Antibody design against a Bacillales glutaredoxin domain

This site on a glutaredoxin domain-containing protein from Bacillales asks an antibody to handle several chemistries at once. One helix mixes acidic and basic side chains, another carries positive charge, and between them lie hydrophobic residues and exposed backbone groups that give up water when covered. Nothing here has been assayed: the structures and all effects on binding are a model's predictions.

Target: MAQAIVYSSTNCGFCKQLKTYLEEQNISYDERNIDENEAYREELARLGMMSVPLTLIGEKQILGFNPNRIKKALAALEAAE

Starting antibody Fv: VH: QVQLVQSGAEVKKPGASVKVSCKASGYGFLYSWFHWVRQAPGQGLEWIGKIYPKRSYTHFNQKFEDRATLTVDRSTSTVYMELSSLRSEDTAVYYCAKTDPHNNQYWGQGTTVTVSS VL: DIQMTQSPSSLSASVGDRVTITCRTSGNEDVYIAWYQQKPGKAPKLLIYNTDYLADAVPSRFSGSGSGTDYTLTISSLQPEDFATYYCQHYSGSSTTFGGGTKVEIK

The predicted pose of the binder on its target:
Amino acid sequence: MAQAIVYSSTNCGFCKQLKTYLEEQNISYDERNIDENEAYREELARLGMMSVPLTLIGEKQILGFNPNRIKKALAALEAAE
Amino acid sequence: QVQLVQSGAEVKKPGASVKVSCKASGYGFLYSWFHWVRQAPGQGLEWIGKIYPKRSYTHFNQKFEDRATLTVDRSTSTVYMELSSLRSEDTAVYYCAKTDPHNNQYWGQGTTVTVSS
Amino acid sequence: DIQMTQSPSSLSASVGDRVTITCRTSGNEDVYIAWYQQKPGKAPKLLIYNTDYLADAVPSRFSGSGSGTDYTLTISSLQPEDFATYYCQHYSGSSTTFGGGTKVEIK
């Protein structure tokens, strides 16, 4: 299982920054591109969201490119093990 | 070009209901969240709720949950806000606003609702 | 729902001043903050979203910061067109709340 789910779009600068960060930190993720599959738009809507990028780690929802909140969410997930 | 055009001013008596429309033009109607925000004279902004037209998902400020209804007419690209059991404190300008996945925002011109005896 | 306490409620400043406006949340989780400018008779205008991201066409003298329960909007050098009322707004997936507003007046 990947550590994170990332909702993205194709022409999204912050999405590229986020993916680069996750890869540099060796954080595994599943990417869900909302331009490639309408179902991913609906997943965002069920969360009450629509902005990309959105990173899901455990129960945490992290909007935009926010390394500090990503690190905090991963630390919290590891502590719950 | 995305534009939001709201219905005209309303004058209501206490206890009545008001239904304000917000017609969207341009792209992105079905897959955008539409928000309703009001502002009483001389007061700050107050969020009422939001609707996602594709599925009619809604979320409300708890203050309005019992009195506010959000609906959509997909054939006319129009969202509606209805507020029931009006009181004088509901006198305000009511705005609709739309967001997109890239955080662009579009605001309607506002609809003045006056509640008076 | 999360409550927002915005301060100050008003301030007087001169062109060129650095202005700082704060919002404090009532919750115990990080939130996402937007900042809006509103002039009389107009709809609000988005300045900052996701705490510190500058909206399109907004001058770089505006910046946002914060974490936890404390968030700020800073105007590094106040300009004549910046005299307005400013609102913070928290948002999450299911809810949003505005702060009470800060009126910035010319001294």

Numbering is sequential along each chain. At the start, the heavy chain covers the target from I34 to V52, while the light chain meets target F14, the stretch from I62 to F65, and R69 and K72.

The first step combines heavy-chain R55F and T99K with light-chain Y32I, and the calculation disfavors it. Heavy-chain F55 still rests on target E42 but cannot form arginine's salt bridge, and K99 finds no steady partner. Light-chain I32 keeps only the packing on target L63, losing I62, R69 and a hydrogen bond to the L63 backbone. Either lost polar contact could matter.

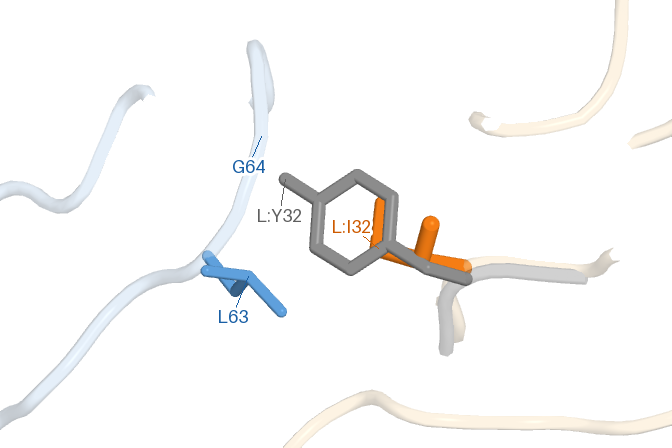
Light-chain Y32I near target L63 and G64, with the old binder laid onto the new pose, the old side chain gray, the new one orange and target residues blue. In every panel, a dashed line is a polar contact in that particular model; only those that persist from model to model count as bonds in the text.

Light-chain Y32K, Y49F and Y53R together are expected to give a much weaker binder. The model cannot place this variant reliably, so its contacts are unknown. The swaps remove the tyrosines that hydrogen-bond to the backbone of target L63 and F65, and add positive charge near a basic patch, both plausible liabilities.

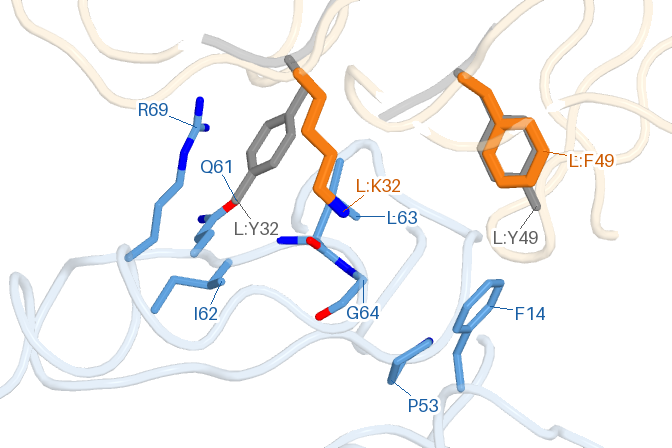
Light-chain Y32K and Y49F, laid onto the earlier pose, near target F14, L63 and R69.

Heavy-chain Y57W with light-chain E29D and S92D is favored by the calculation, and all three carry forward. In heavy-chain CDR-H2, the broader W57 ring lies against target E42 and R46, where tyrosine lay against A45 and R46. Light-chain D29 forms a salt bridge to target K72, whereas the longer glutamate had no steady partner; D92 only grazes target G48 and M49. Light-chain N50 also gains a hydrogen bond to the target L63 backbone. No single swap can be credited.

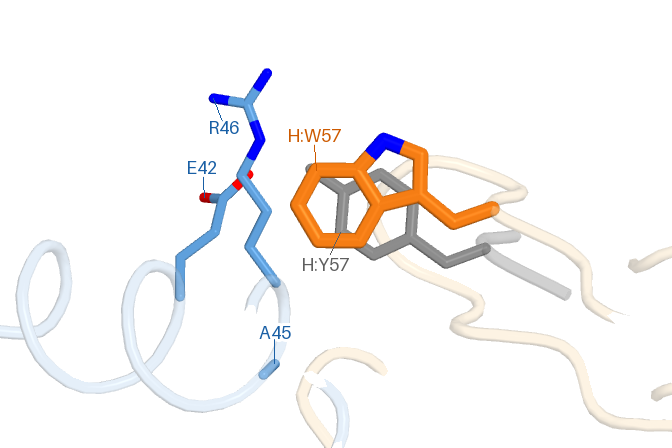
Heavy-chain Y57W with target E42, A45 and R46.

A weaker binder is expected when heavy-chain P101F joins light-chain D29W and G93R. In CDR-H3, heavy-chain F101 keeps the backbone hydrogen bond to target V52 and the packing on I34, trading M50 for R41, L44 and A45. Light-chain R93 reaches target L47, but W29 gives up the K72 salt bridge and gains nothing. The added packing apparently fails to repay the losses.

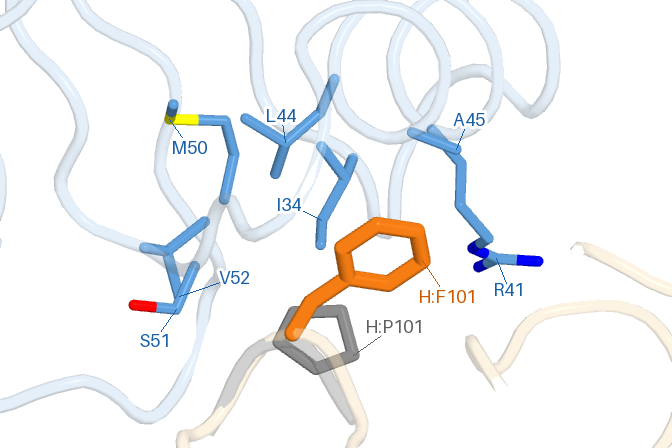
Heavy-chain P101F with target I34, R41, L44, A45 and V52.

The calculation also disfavors heavy-chain Y27W with light-chain Y32Q and Y91R. Heavy-chain position 27 has no steady target contact either way. Light-chain Q32 merely brushes the surface where tyrosine packed and bonded to the backbone of target Q61 and L63, and R91 leaves L63 altogether. Flexible polar side chains seem poor replacements for rings around this leucine.

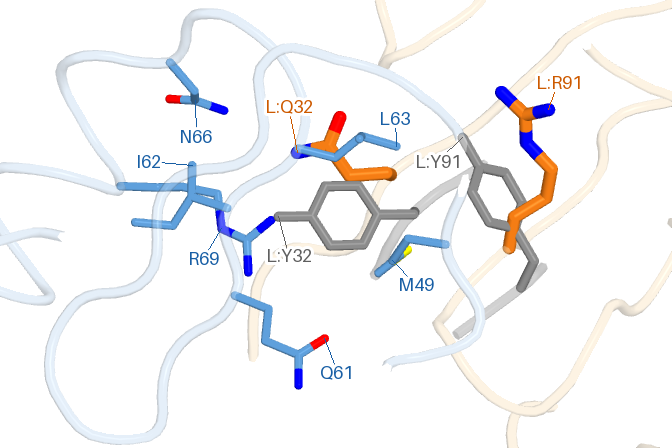
Light-chain Y32Q and Y91R with target Q61, L63 and R69.

Heavy-chain Y31D alone is expected to be a stronger binder, and it joins the best design so far. The CDR-H1 tyrosine hydrogen-bonded to target E38 and packed on R41. Aspartate gives up that hydrogen bond but stays against R41 and forms a salt bridge with it, which probably explains the gain.

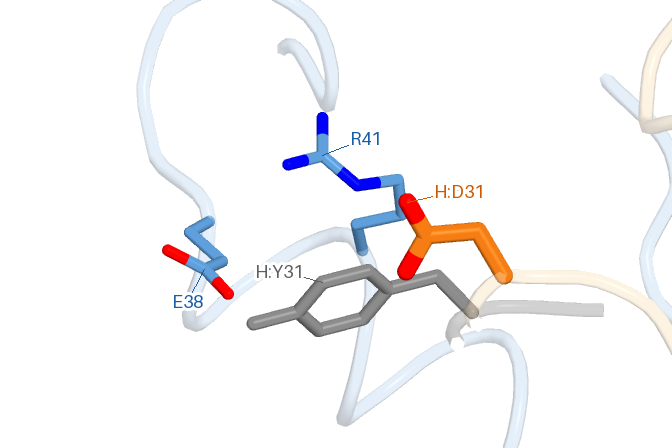
Heavy-chain Y31D with target E38 and R41.

Light-chain V31I, Y32L and Y91F are strongly disfavored by the calculation. Light-chain I31 retains its backbone hydrogen bond to target R69, and F91 keeps L63 while adding M49. The visible loss is at light-chain L32, which touches only target L63 and has no hydroxyl to offer the Q61 and L63 backbone. That makes it the likeliest cause, though the other swaps may contribute.

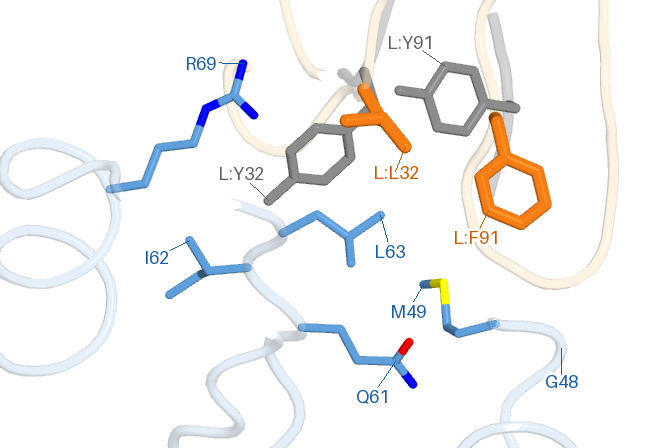
Light-chain Y32L and Y91F with target M49, Q61, L63 and R69.

Combining heavy-chain P101H with light-chain D30N and Y53F gives what is expected to be a weaker binder. Heavy-chain H101 preserves proline's contacts and adds a hydrogen bond to the target M50 backbone. The light-chain swaps look conservative, but neutral N30 loses the salt bridges to target R69 and K72, and F53 keeps F14 while losing G64 and the hydrogen bond to the F65 backbone. Similar shape appears not to make up for a missing charge and hydroxyl.

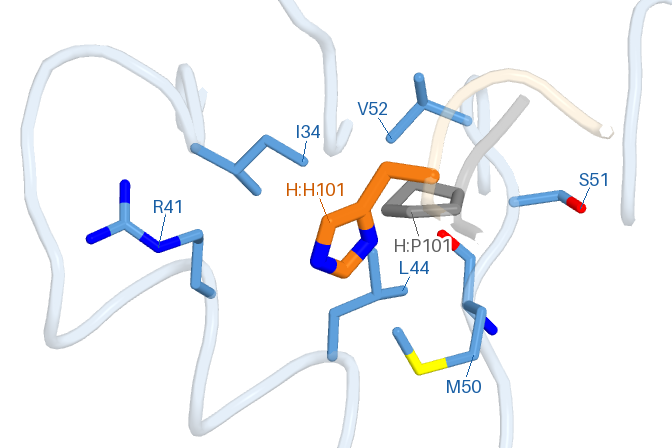
Heavy-chain P101H with target I34, M50 and V52.

Heavy-chain K54R and R55F, made with light-chain Y53G, are disfavored by the calculation. Heavy-chain R54 keeps lysine's charge but not its salt bridge to target E38, and F55 again forfeits the bridge to E42. Light-chain G53 leaves nothing against target F14, G64 or F65. Each swap removes an interaction, so their shares cannot be separated.

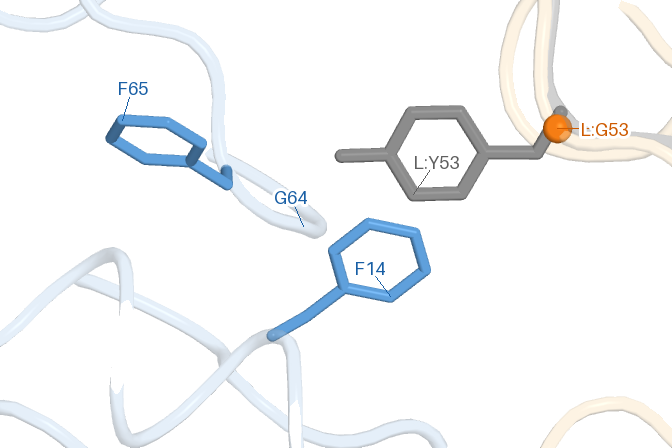
Light-chain Y53G with target F14, G64 and F65.

Light-chain Y32I, this time by itself, is expected to be a weaker binder. Isoleucine holds on to target L63 but loses I62, R69 and the hydrogen bonds to the Q61 and L63 backbone. A new hydrogen bond from light-chain T51 to target R69 does not make up the difference. This isolates the value of the CDR-L1 tyrosine, which probably lies in pairing a flat packing surface with a hydroxyl that reaches the target strand.

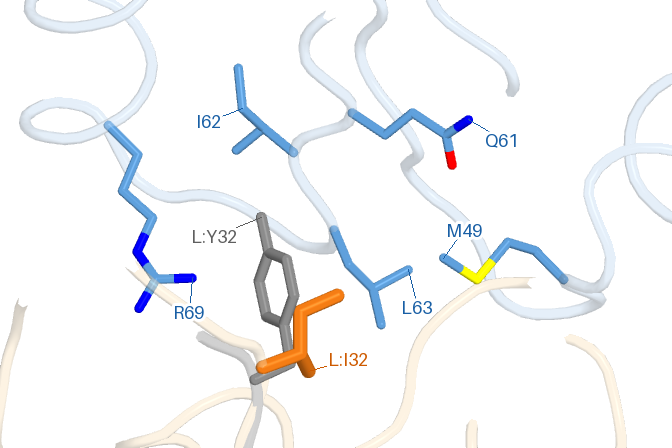
Light-chain Y32I with target Q61, I62, L63 and R69.

The calculation disfavors the single swap light-chain D92R. The CDR-L3 aspartate only skims target M49 and arginine makes no steady contact, so local contacts explain little. Elsewhere, light-chain D30 loses its salt bridges to target R69 and K72, although D29 and Y32 gain hydrogen bonds to R69. The charge reversal may act indirectly, by unsettling the neighboring acidic loop.

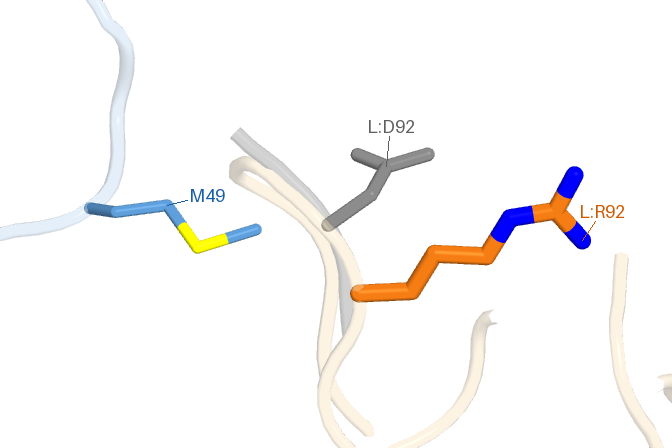
Light-chain D92R with target M49.

With light-chain V31W, N50E and Y53W, a far weaker binder is expected. Light-chain W31 keeps the backbone bond to target R69, but D30 loses its hold on that arginine. Light-chain E50 still packs on target L63 without asparagine's hydrogen bond to its backbone, perhaps because a carboxylate cannot act as a donor. Light-chain W53 stays on target F14 but loses G64 and the bond to F65.

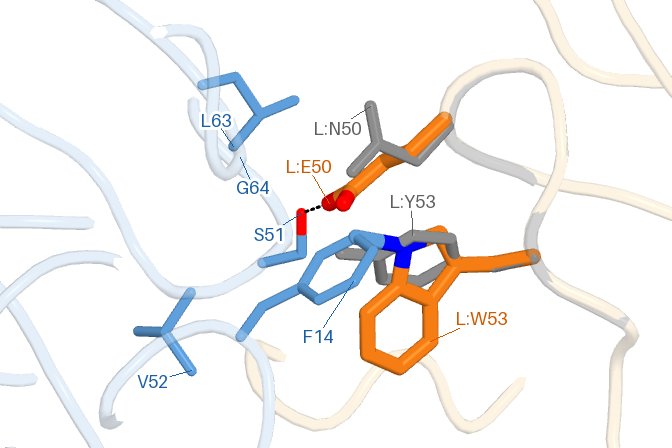
Light-chain Y53W and N50E near target F14, L63 and G64, with the old binder laid onto the new pose.

Heavy-chain D100T with light-chain D30I and N50V is disfavored by the calculation. Heavy-chain position 100 only grazes target M50 before and after, though nearby H102 gains a hydrogen bond to target D35. Light-chain I30 loses the bridges to target R69 and K72, and V50 packs on L63 without bonding to its backbone. Hydrophobic side chains seem ill suited to these polar roles.

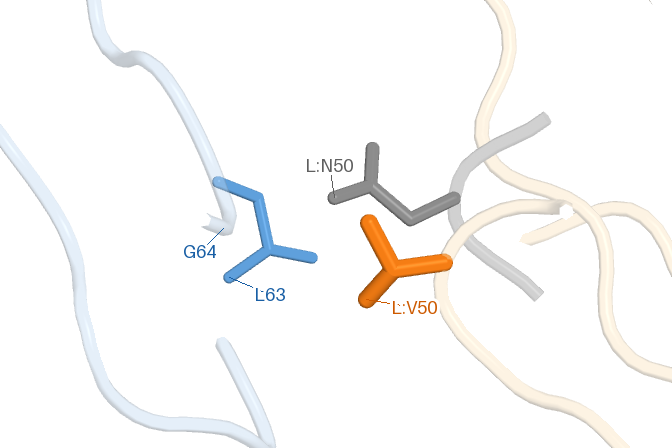
Light-chain N50V with target L63 and G64.

Heavy-chain D31R is expected to bind about as well as the best design so far, so aspartate stays. Arginine still packs on target R41, now with like charges close together, and forms a salt bridge to E38 instead. With opposite charges side by side on the target helix, this position can apparently find a partner with either sign.

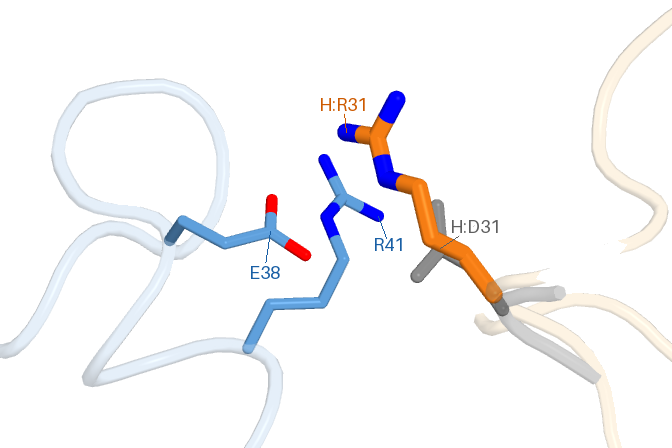
Heavy-chain D31R with target E38 and R41.

Light-chain D30K, N50G and T51A are heavily disfavored by the calculation. Light-chain K30 abandons target R69 and K72 and only brushes E59, G50 loses the hydrogen bond to L63, and A51 loses a faint contact with R69. The pose shifts, and heavy-chain W33, W57 and P101 each lose some packing. Charge repulsion and the loss of a backbone anchor may together displace the antibody.

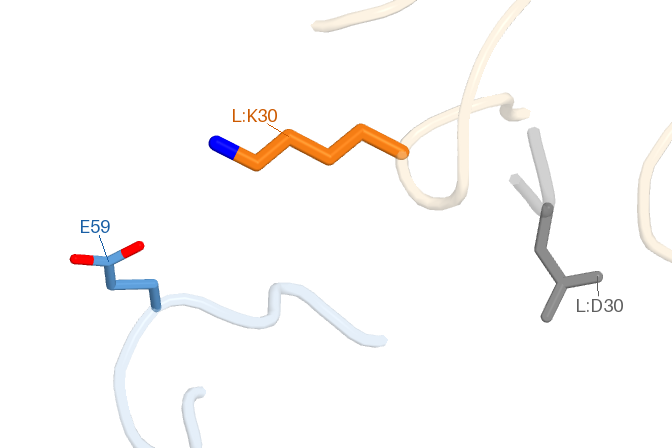
Light-chain D30K near target E59, with the old binder laid onto the new pose.

The best design overall carries heavy-chain Y31D and Y57W and light-chain E29D and S92D. It is expected to be a much stronger binder than the start, and its interface is modelled with confidence.

Final design: VH: QVQLVQSGAEVKKPGASVKVSCKASGYGFLDSWFHWVRQAPGQGLEWIGKIYPKRSWTHFNQKFEDRATLTVDRSTSTVYMELSSLRSEDTAVYYCAKTDPHNNQYWGQGTTVTVSS VL: DIQMTQSPSSLSASVGDRVTITCRTSGNDDVYIAWYQQKPGKAPKLLIYNTDYLADAVPSRFSGSGSGTDYTLTISSLQPEDFATYYCQHYDGSSTTFGGGTKVEIK

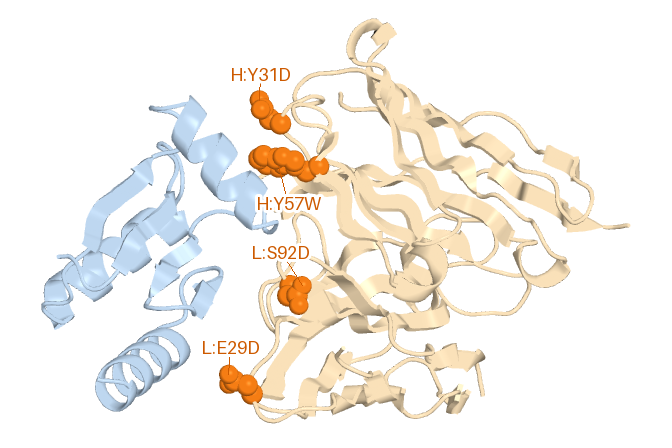
The final complex, with the target pale blue, the binder pale orange and side chains that differ from the start as orange spheres.

On the light chain, the predictions favor aspartates at 29 and 30 facing target K60, R69 and K72, and aspartate over arginine at 92. Around target Q61 to F65, they favor side chains that both pack and hydrogen-bond to backbone: light-chain Y32, N50 and Y53, with Y91 against target L63. Y32 has direct support from a single swap, while the evidence for the other three comes from combined swaps.

On the heavy chain, they favor a charged residue at 31 beside target E38 and R41. The best design also pairs heavy-chain K54 and R55 with target E38 and E42, and lays W33, Y52 and W57 around target A45. Heavy-chain P101 sits on target I34 and M50 and bonds backbone to backbone with V52. The predictions argue against adding positive charge near the target's basic patch, and against trading backbone hydrogen bonds or salt bridges for hydrophobic bulk.